# Mutating a nanobody against a bacterial redox disulfide domain

The target was the hybrid cluster protein-associated redox disulfide domain protein from Eubacteriales, possibly a single domain of it: MLTKEMTVGQVLRQYPQTVQVFLELGMHCLGCPSSTMESLEGAALTHGKKPDELIAKLNKAITTV

The starting binder was a 121-residue nanobody: EVQLLESGGGEVQPGGSLRLSCAASGFTVRDSDMHWYRQAPGKQREWVSTIWDSGTIQYASSVKGRFTISRDNAKNTLYLQMSSLRAEDTAVYYCAKFEFPDDDDALRIYWGQGTLVTVKP

Structure prediction before any mutation:
């Protein structure tokens, strides 16, 4: 169960399949900035997306298909 | 210092098999979470399989039952045994190491250069 308060790094540590979602969001340099400490909410807003939209894409990647 | 070098790619007929290797240096494969990804032309890199440092293994649903991830700790090498290959498996395959330094909590992803697998129609 993902929440908007979880960090990018927490999600990637548990769910390596989510890399594609973050790359599509625009986080192509995941280890360069301190972006992995951002909350999912903060990461979505930084890249001009609604947090609920990001979470839905992440949940789809985790449930696989 | 961390380096990953994939090999073993090539051309294969549908239904064929290949074994990919990822030779690692600068870290110990056994102590790491190791991943395979692939990138088909015009698509983003997608996850294929993970072997966790615990030895727990996971696969993407599209490859489960056909691909086997493994490691050889004596050779510090990660493997992907691919069988029952299909045209949609054509991609550049990358091994990856995720690094989570505790002191700055930054994710670092180390990628190899990739090895091309082509499944001819």
């Amino acid at each position: 169960m993902l929440t908007k308060e979880m960090t990018v790094g927490q999600v990637l540590r548990q769910y390596p399949q989510t890399v594609q979602v973050f790359l599509e969001l625009g986080m192509h340099c995941l280890g360069c900035p301190s972006s992995t400490m951002e909350s999912l909410e903060g990461a979505a807003l930084t890249h001009g997306k609604k947090p609920d939209e990001l979470i839905a894409k992440l949940n789809k990647a985790i449930t696989t298909v | 210092e961390v380096q990953l070098l994939e090999s073993g790619g090539g051309e294969v007929q549908p239904g064929g098999s290949l074994r990919l290797s990822c030779a690692a240096s600068g870290f110990t494969v056994r102590d790491s979470d190791m991943h395979w990804y692939r990138q088909a032309p015009g698509k983003q890199r997608e996850w294929v399989s993970t072997i966790w440092d615990s030895g727990t293994i996971q696969y993407a649903s599209s490859v489960k039952g056909r691909f086997t991830i493994s490691r050889d700790n004596a050779k510090n090498t990660l493997y992907l045994q691919m069988s029952s290959l299909r045209a949609e498996d054509t991609a550049v395959y990358y091994c990856a190491k995720f690094e989570f330094p505790d002191d700055d909590d930054a994710l670092r992803i180390y990628w190899g250069q990739g090895t091309l697998v082509t499944v001819k129609p």

With each chain numbered sequentially, the site centered on the target's helical Pro16, which met binder residues His35, Tyr37, Trp47, Trp52 and Phe98. The binder's third complementarity-determining region (CDR3) also reached target Leu12, Arg13, Leu30 and Thr36.

All structures and binding outcomes here were computed, and none was measured. Each variant was made from the best binder so far, called the parent, and compared with it.

## Phenylalanine 98 to lysine and isoleucine 109 to leucine

In CDR3, Phe98 rested against target Pro16, and Ile109 against target Leu30. Predicted binding after these mutations was far worse than the parent's. No reliable pose emerged, though burying a lysine's charge against proline was a plausible cost.

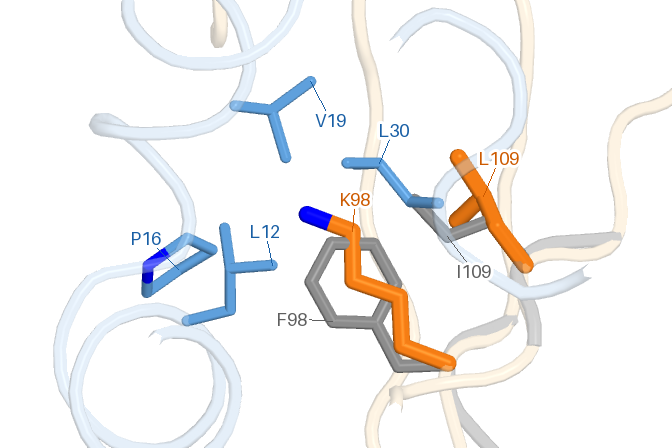
Phenylalanine 98 to lysine and isoleucine 109 to leucine on the parent's pose, with old side chains gray, new ones orange, and target Leu12, Pro16, Val19 and Leu30 blue. In every panel, a dashed line is a polar contact in that particular model; the text counts only contacts that most of the models share.

## Histidine 35 to isoleucine and aspartate 104 to methionine

His35 in CDR1 touched target Pro16, while Asp104 in CDR3 had no steady partner. In the computational screen, this pair was predicted to weaken binding. The variant could not be placed confidently, leaving the cause unclear.

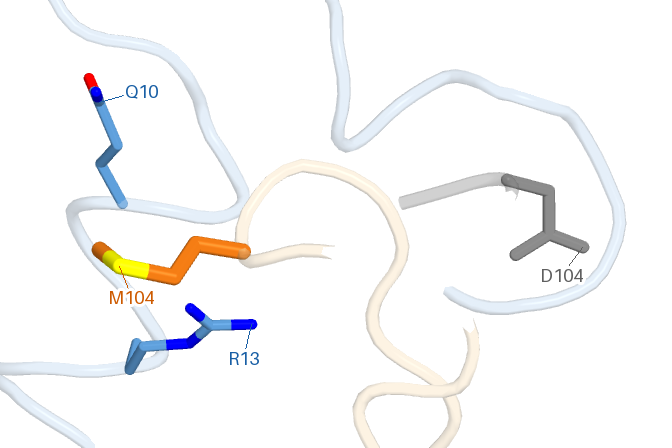
Aspartate 104 to methionine, overlaid on the parent's pose near target Gln10 and Arg13.

## Tryptophan 52 to arginine and aspartate 104 to threonine

Trp52 in CDR2 lay against target Pro16, and binder Asp104 made no lasting contact. The mutant was expected to bind more avidly and became the parent.

Arg52 hydrogen-bonded to the backbone of target Arg13 and Gln14, Thr104 stayed free, and binder Ala106 gained contact with target Pro33. Arginine's long reach and hydrogen-bond donors probably suited those backbone carbonyls, although neither mutation was tested alone.

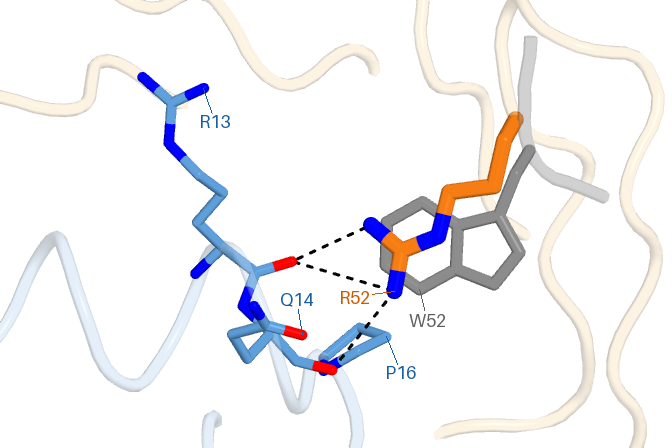
Tryptophan 52 to arginine beside target Arg13, Gln14 and Pro16.

## Threonine 50 to methionine and arginine 108 to serine

Thr50 in CDR2 grazed target Pro16, and Arg108 in CDR3 grazed target Gly31. Under these mutations, computed affinity went down. Both new residues remained marginal contacts, but binder Arg52 lost its hydrogen bond to target Gln14, a possible cause.

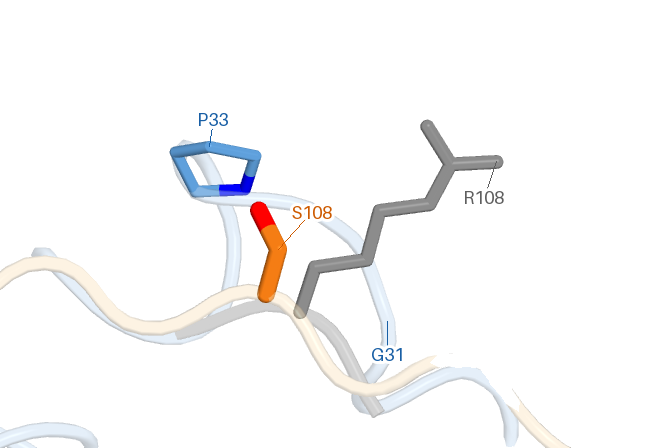
Arginine 108 to serine near target Gly31 and Pro33.

## Leucine 107 to valine and arginine 108 to glycine

Leu107 in CDR3 nestled against target Leu12 and Thr36, its backbone hydrogen-bonding to the latter, while binder Arg108 skimmed target Gly31. Modelled binding was on par with that of the parent, which was retained.

Val107 kept the backbone bond and touched target Gly9, Arg13 and Thr36, suggesting that a smaller hydrophobic residue could serve. Binder Ala106 gained a backbone hydrogen bond to target Arg13, while binder Asp105 lost its bond to target Gln10.

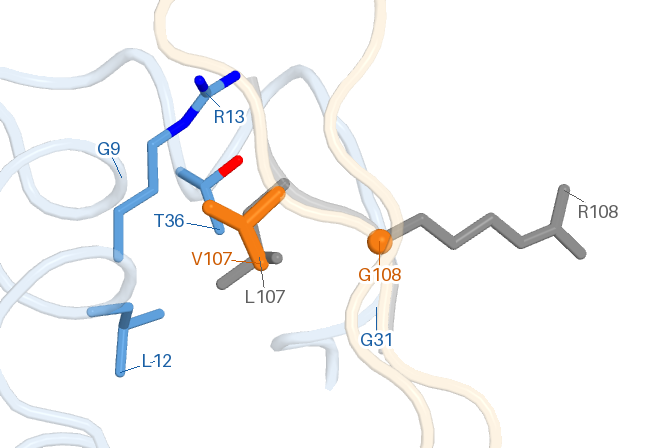
Leucine 107 to valine and arginine 108 to glycine among target Gly9, Leu12, Arg13, Gly31 and Thr36.

## Arginine 52 to tyrosine and leucine 107 to histidine

Binder Arg52 held the backbone of target Arg13 and Gln14, and binder Leu107 met target Leu12 and Thr36. The screen predicted that these mutations would weaken binding.

Tyr52 only brushed the target, and His107 lay against target Thr36 and Met37 without the backbone bond. The lost hydrogen bonds may have outweighed new packing by binder Thr50 and Phe100.

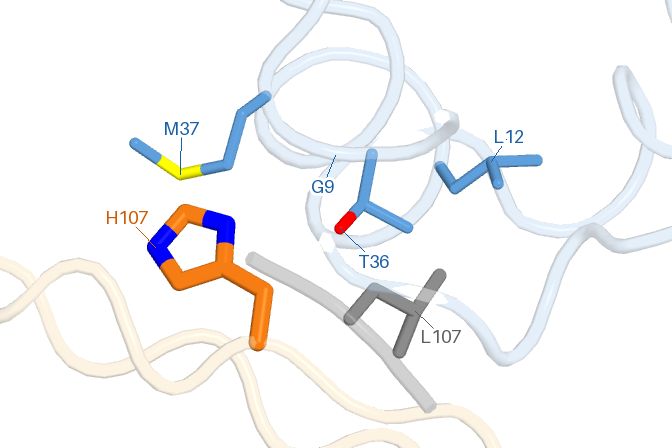
Leucine 107 to histidine with target Gly9, Leu12, Thr36 and Met37.

## Alanine 106 to serine

Ala106 in CDR3 sat against target Pro33 and Met37. The serine mutant was expected to bind much as the parent did and was not kept. Ser106 made the same contacts, consistent with its similarly small size.

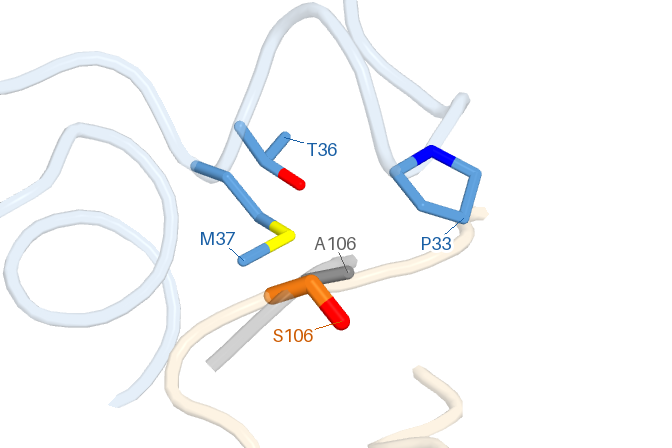
Alanine 106 to serine beside target Pro33, Thr36 and Met37.

## Threonine 50 to phenylalanine and arginine 108 to histidine

Binder Thr50 and Arg108 lightly touched target Pro16 and Gly31, respectively. Under this pair, predicted affinity fell. No dependable pose was available to explain it, though a bulky ring at position 50 may have crowded the interface.

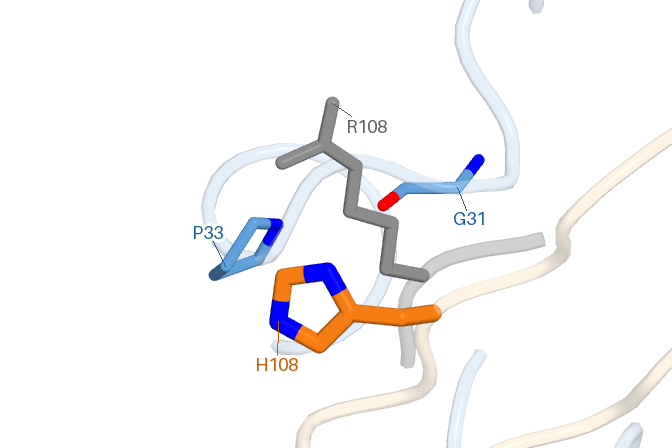
Arginine 108 to histidine near target Gly31 and Pro33.

## Phenylalanine 100 to tyrosine

Phe100 in CDR3 leaned on target Arg13. Computed binding with tyrosine there was better than the parent's, and the mutation was carried forward.

Tyr100 preserved that contact, binder Leu107 also reached target Arg13, and binder Phe98 left target Leu12. The hydroxyl may have suited these polar surroundings, but no new hydrogen bond explained the gain.

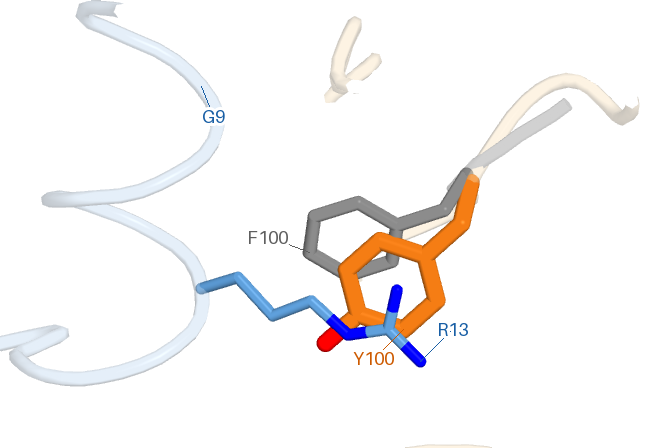
Phenylalanine 100 to tyrosine beside target Gly9 and Arg13.

## Arginine 52 to histidine and aspartate 105 to serine

Binder Arg52 bonded to the target backbone, and Asp105 in CDR3 hydrogen-bonded to target Gln10. In the screen, these mutations were predicted to weaken binding.

His52 had no steady contact, while Ser105 formed a backbone hydrogen bond to target Thr7. Histidine was probably too short to replace arginine's bonds.

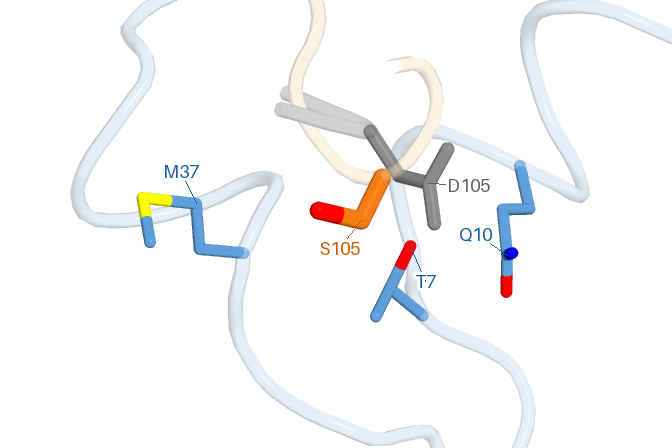
Aspartate 105 to serine near target Thr7, Gln10 and Met37.

## Leucine 107 to glutamine

Binder Leu107 was tucked against target Leu12, Arg13 and Thr36. The glutamine mutant was expected to bind far less avidly than the parent.

Gln107 made only glancing contacts and lost the backbone bond to target Thr36, and binder Ala106 came away from target Pro33 and Met37. A polar amide apparently could not anchor the loop in this largely nonpolar spot.

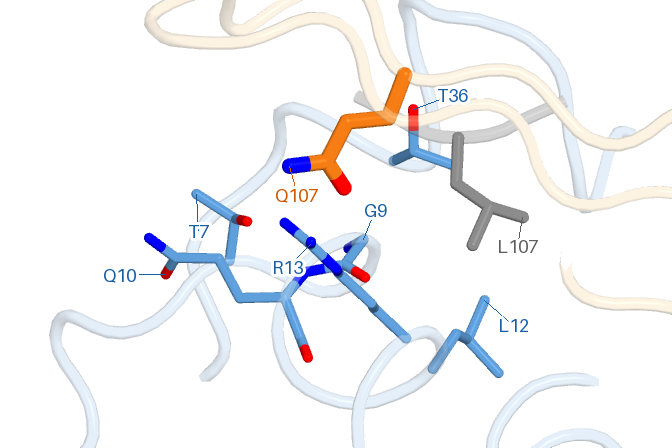
Leucine 107 to glutamine among target Thr7, Gly9, Gln10, Leu12, Arg13 and Thr36.

## Arginine 30 to serine

Arg30 in CDR1 had no lasting contact with the target. Under this mutation, modelled affinity held steady, and the parent stayed. Ser30 was equally unengaged, which likely explained the indifference.

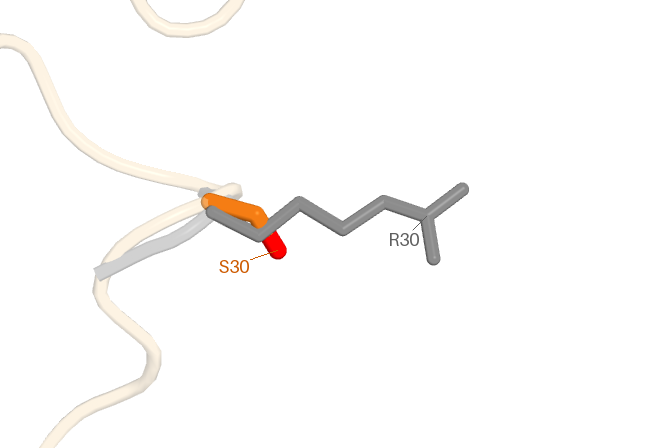
Arginine 30 to serine, with no target residue close enough to be drawn.

## Arginine 52 to asparagine and aspartate 105 to glutamate

Binder Arg52 reached the backbone of target Arg13 and Gln14, and binder Asp105 engaged target Gln10. Predicted binding after these mutations was worse than the parent's.

Glu105 kept the hydrogen bond to target Gln10, but Asn52 found no stable partner, again suggesting a need for arginine's reach.

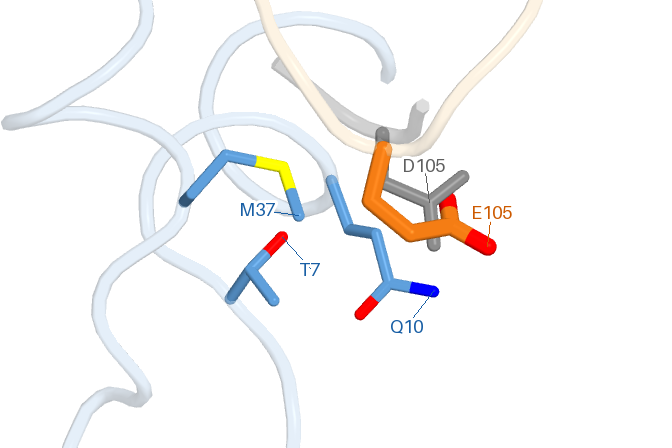
Aspartate 105 to glutamate near target Thr7, Gln10 and Met37.

## Glutamine 58 to arginine and aspartate 105 to serine

Gln58 in CDR2 made no steady contact, while binder Asp105 hydrogen-bonded to target Gln10. The pair was predicted to strengthen binding, and this variant became the parent.

Ser105 touched target Thr7 and Gln10, its backbone bonding to Thr7, while Arg58 had no consistent partner. The new bond may have helped, with the loss of Arg52 masking it in the earlier Ser105 variant, but neither mutation was isolated.

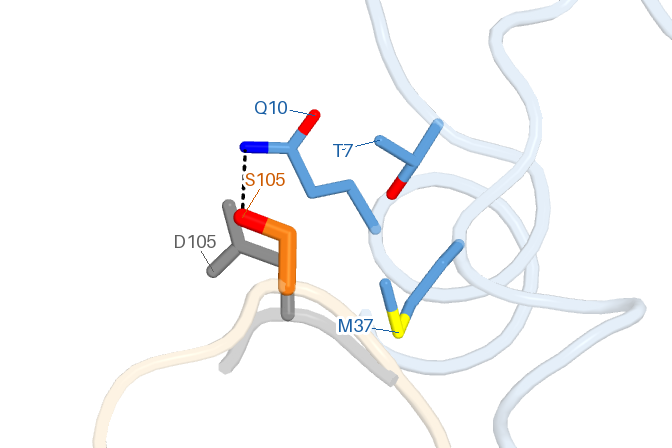
Aspartate 105 to serine beside target Thr7, Gln10 and Met37.

## Threonine 50 to isoleucine and isoleucine 109 to glutamate

Binder Thr50 skimmed target Pro16, and binder Ile109 lay against target Gly31, their backbones hydrogen-bonded. The mutant was expected to bind far less avidly than the parent.

Its pose was uncertain. A charge in place of hydrophobic Ile109, extra bulk at position 50, or both could have been responsible.

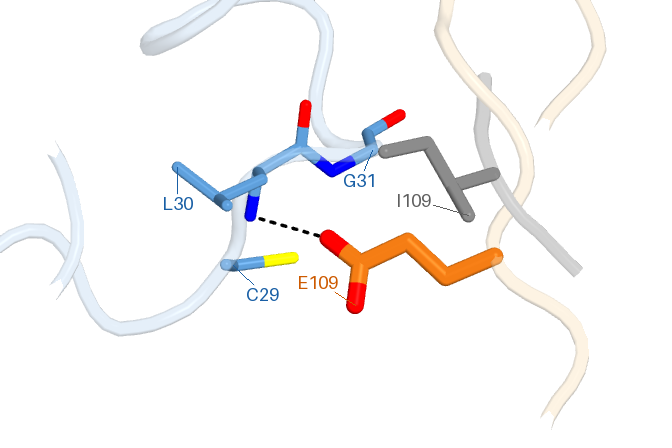
Isoleucine 109 to glutamate near target Cys29, Leu30 and Gly31.

## Tyrosine 100 to histidine and leucine 107 to lysine

Binder Tyr100 rested on target Arg13, and binder Leu107 on target Gly9, Leu12 and Thr36. Under these mutations, computed affinity dropped steeply.

Lys107 kept the backbone bond but shifted to target Pro33, and the loop's backbone bonds to target Thr7 and Gly31 disappeared. Target Arg13 gained a hydrogen bond from His100 and a salt bridge with binder Asp33, but sat near the like charge of binder Arg52. The new polar bonds seemingly could not repay the lost hydrophobic anchor.

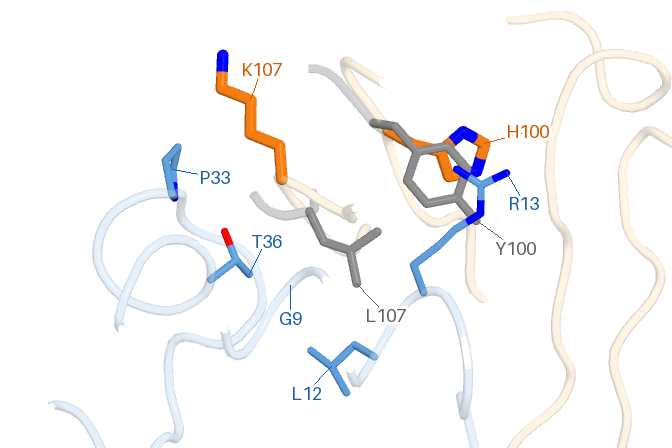
Leucine 107 to lysine and tyrosine 100 to histidine among target Gly9, Leu12, Arg13, Pro33 and Thr36.

## Proline 101 to aspartate and alanine 106 to serine

In CDR3, Pro101 brushed target Pro33, and Ala106 met target Pro33 and Met37. Modelled binding was better than the parent's, and both mutations were kept.

Asp101 had no steady contact and Ser106 retained alanine's partners. Binder Tyr100 gained target Gly9 and Gln10, and binder Gln44 gained target Gln20. Since Ser106 alone had been neutral in an earlier parent, replacing the rigid proline may have let the loop settle.

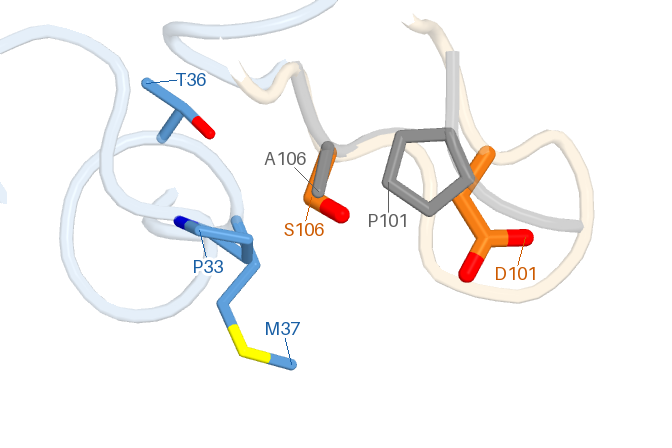
Alanine 106 to serine and proline 101 to aspartate near target Pro33, Thr36 and Met37.

## Phenylalanine 98 to leucine and leucine 107 to glycine

Binder Phe98 covered target Arg13 and Pro16, and binder Leu107 contacted target Gly9, Leu12 and Thr36. The screen predicted that this pair would greatly weaken binding.

Leu98 traded target Pro16 for Leu12, Gly107 kept only its backbone bond, and binder Ile109 lost its hold on target Gly31. Removing so much hydrophobic surface probably outweighed new contacts by binder Thr104 and Arg108.

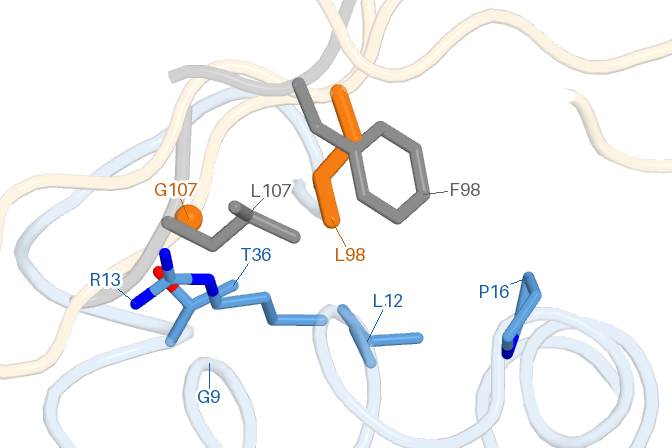
Leucine 107 to glycine and phenylalanine 98 to leucine among target Gly9, Leu12, Arg13, Pro16 and Thr36.

## The final binder

The best design overall was: EVQLLESGGGEVQPGGSLRLSCAASGFTVRDSDMHWYRQAPGKQREWVSTIRDSGTIRYASSVKGRFTISRDNAKNTLYLQMSSLRAEDTAVYYCAKFEYDDDTSSLRIYWGQGTLVTVKP

It carried Arg52, Arg58, Tyr100, Asp101, Thr104, Ser105 and Ser106, and was predicted to bind far better than the starting nanobody. In its confidently modelled interface, binder Arg58 also hydrogen-bonded to target Gln17.

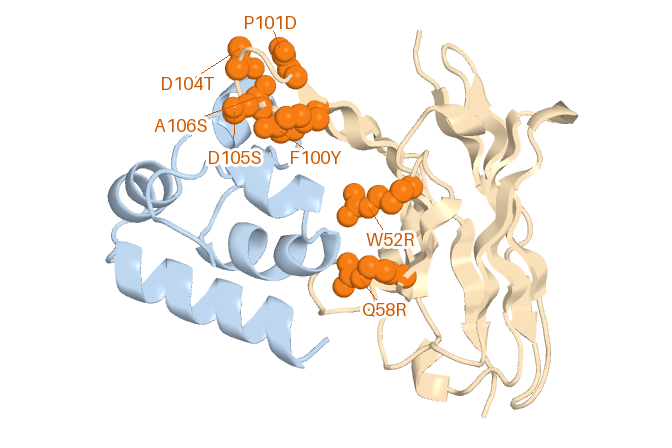
The final complex, with the target pale blue, the binder pale orange, and side chains that differ from the start as orange spheres.

## What this target wants from a binder

The predictions favored an aliphatic anchor at binder position 107, leucine or possibly valine, against target Gly9, Leu12 and Thr36. They also favored arginine at 52 to reach the backbone of target Arg13 and Gln14, and tyrosine at 100 against target Arg13. The rings of binder His35, Trp47 and Phe98 surrounded target Pro16, whose backbone accepted a hydrogen bond from binder Tyr37.

Along CDR3, the favored design had small residues at 105 and 106 and a hydrophobic one at 109, with backbone bonds from 105, 107 and 109 to target Thr7, Thr36 and Gly31.

The predictions disfavored polar, charged or absent side chains at 107, replacement of Arg52, larger residues at 50, and charges at 98 or 109. Of these, only glutamine at 107 was tested alone, so the rest remained inferences from paired mutations.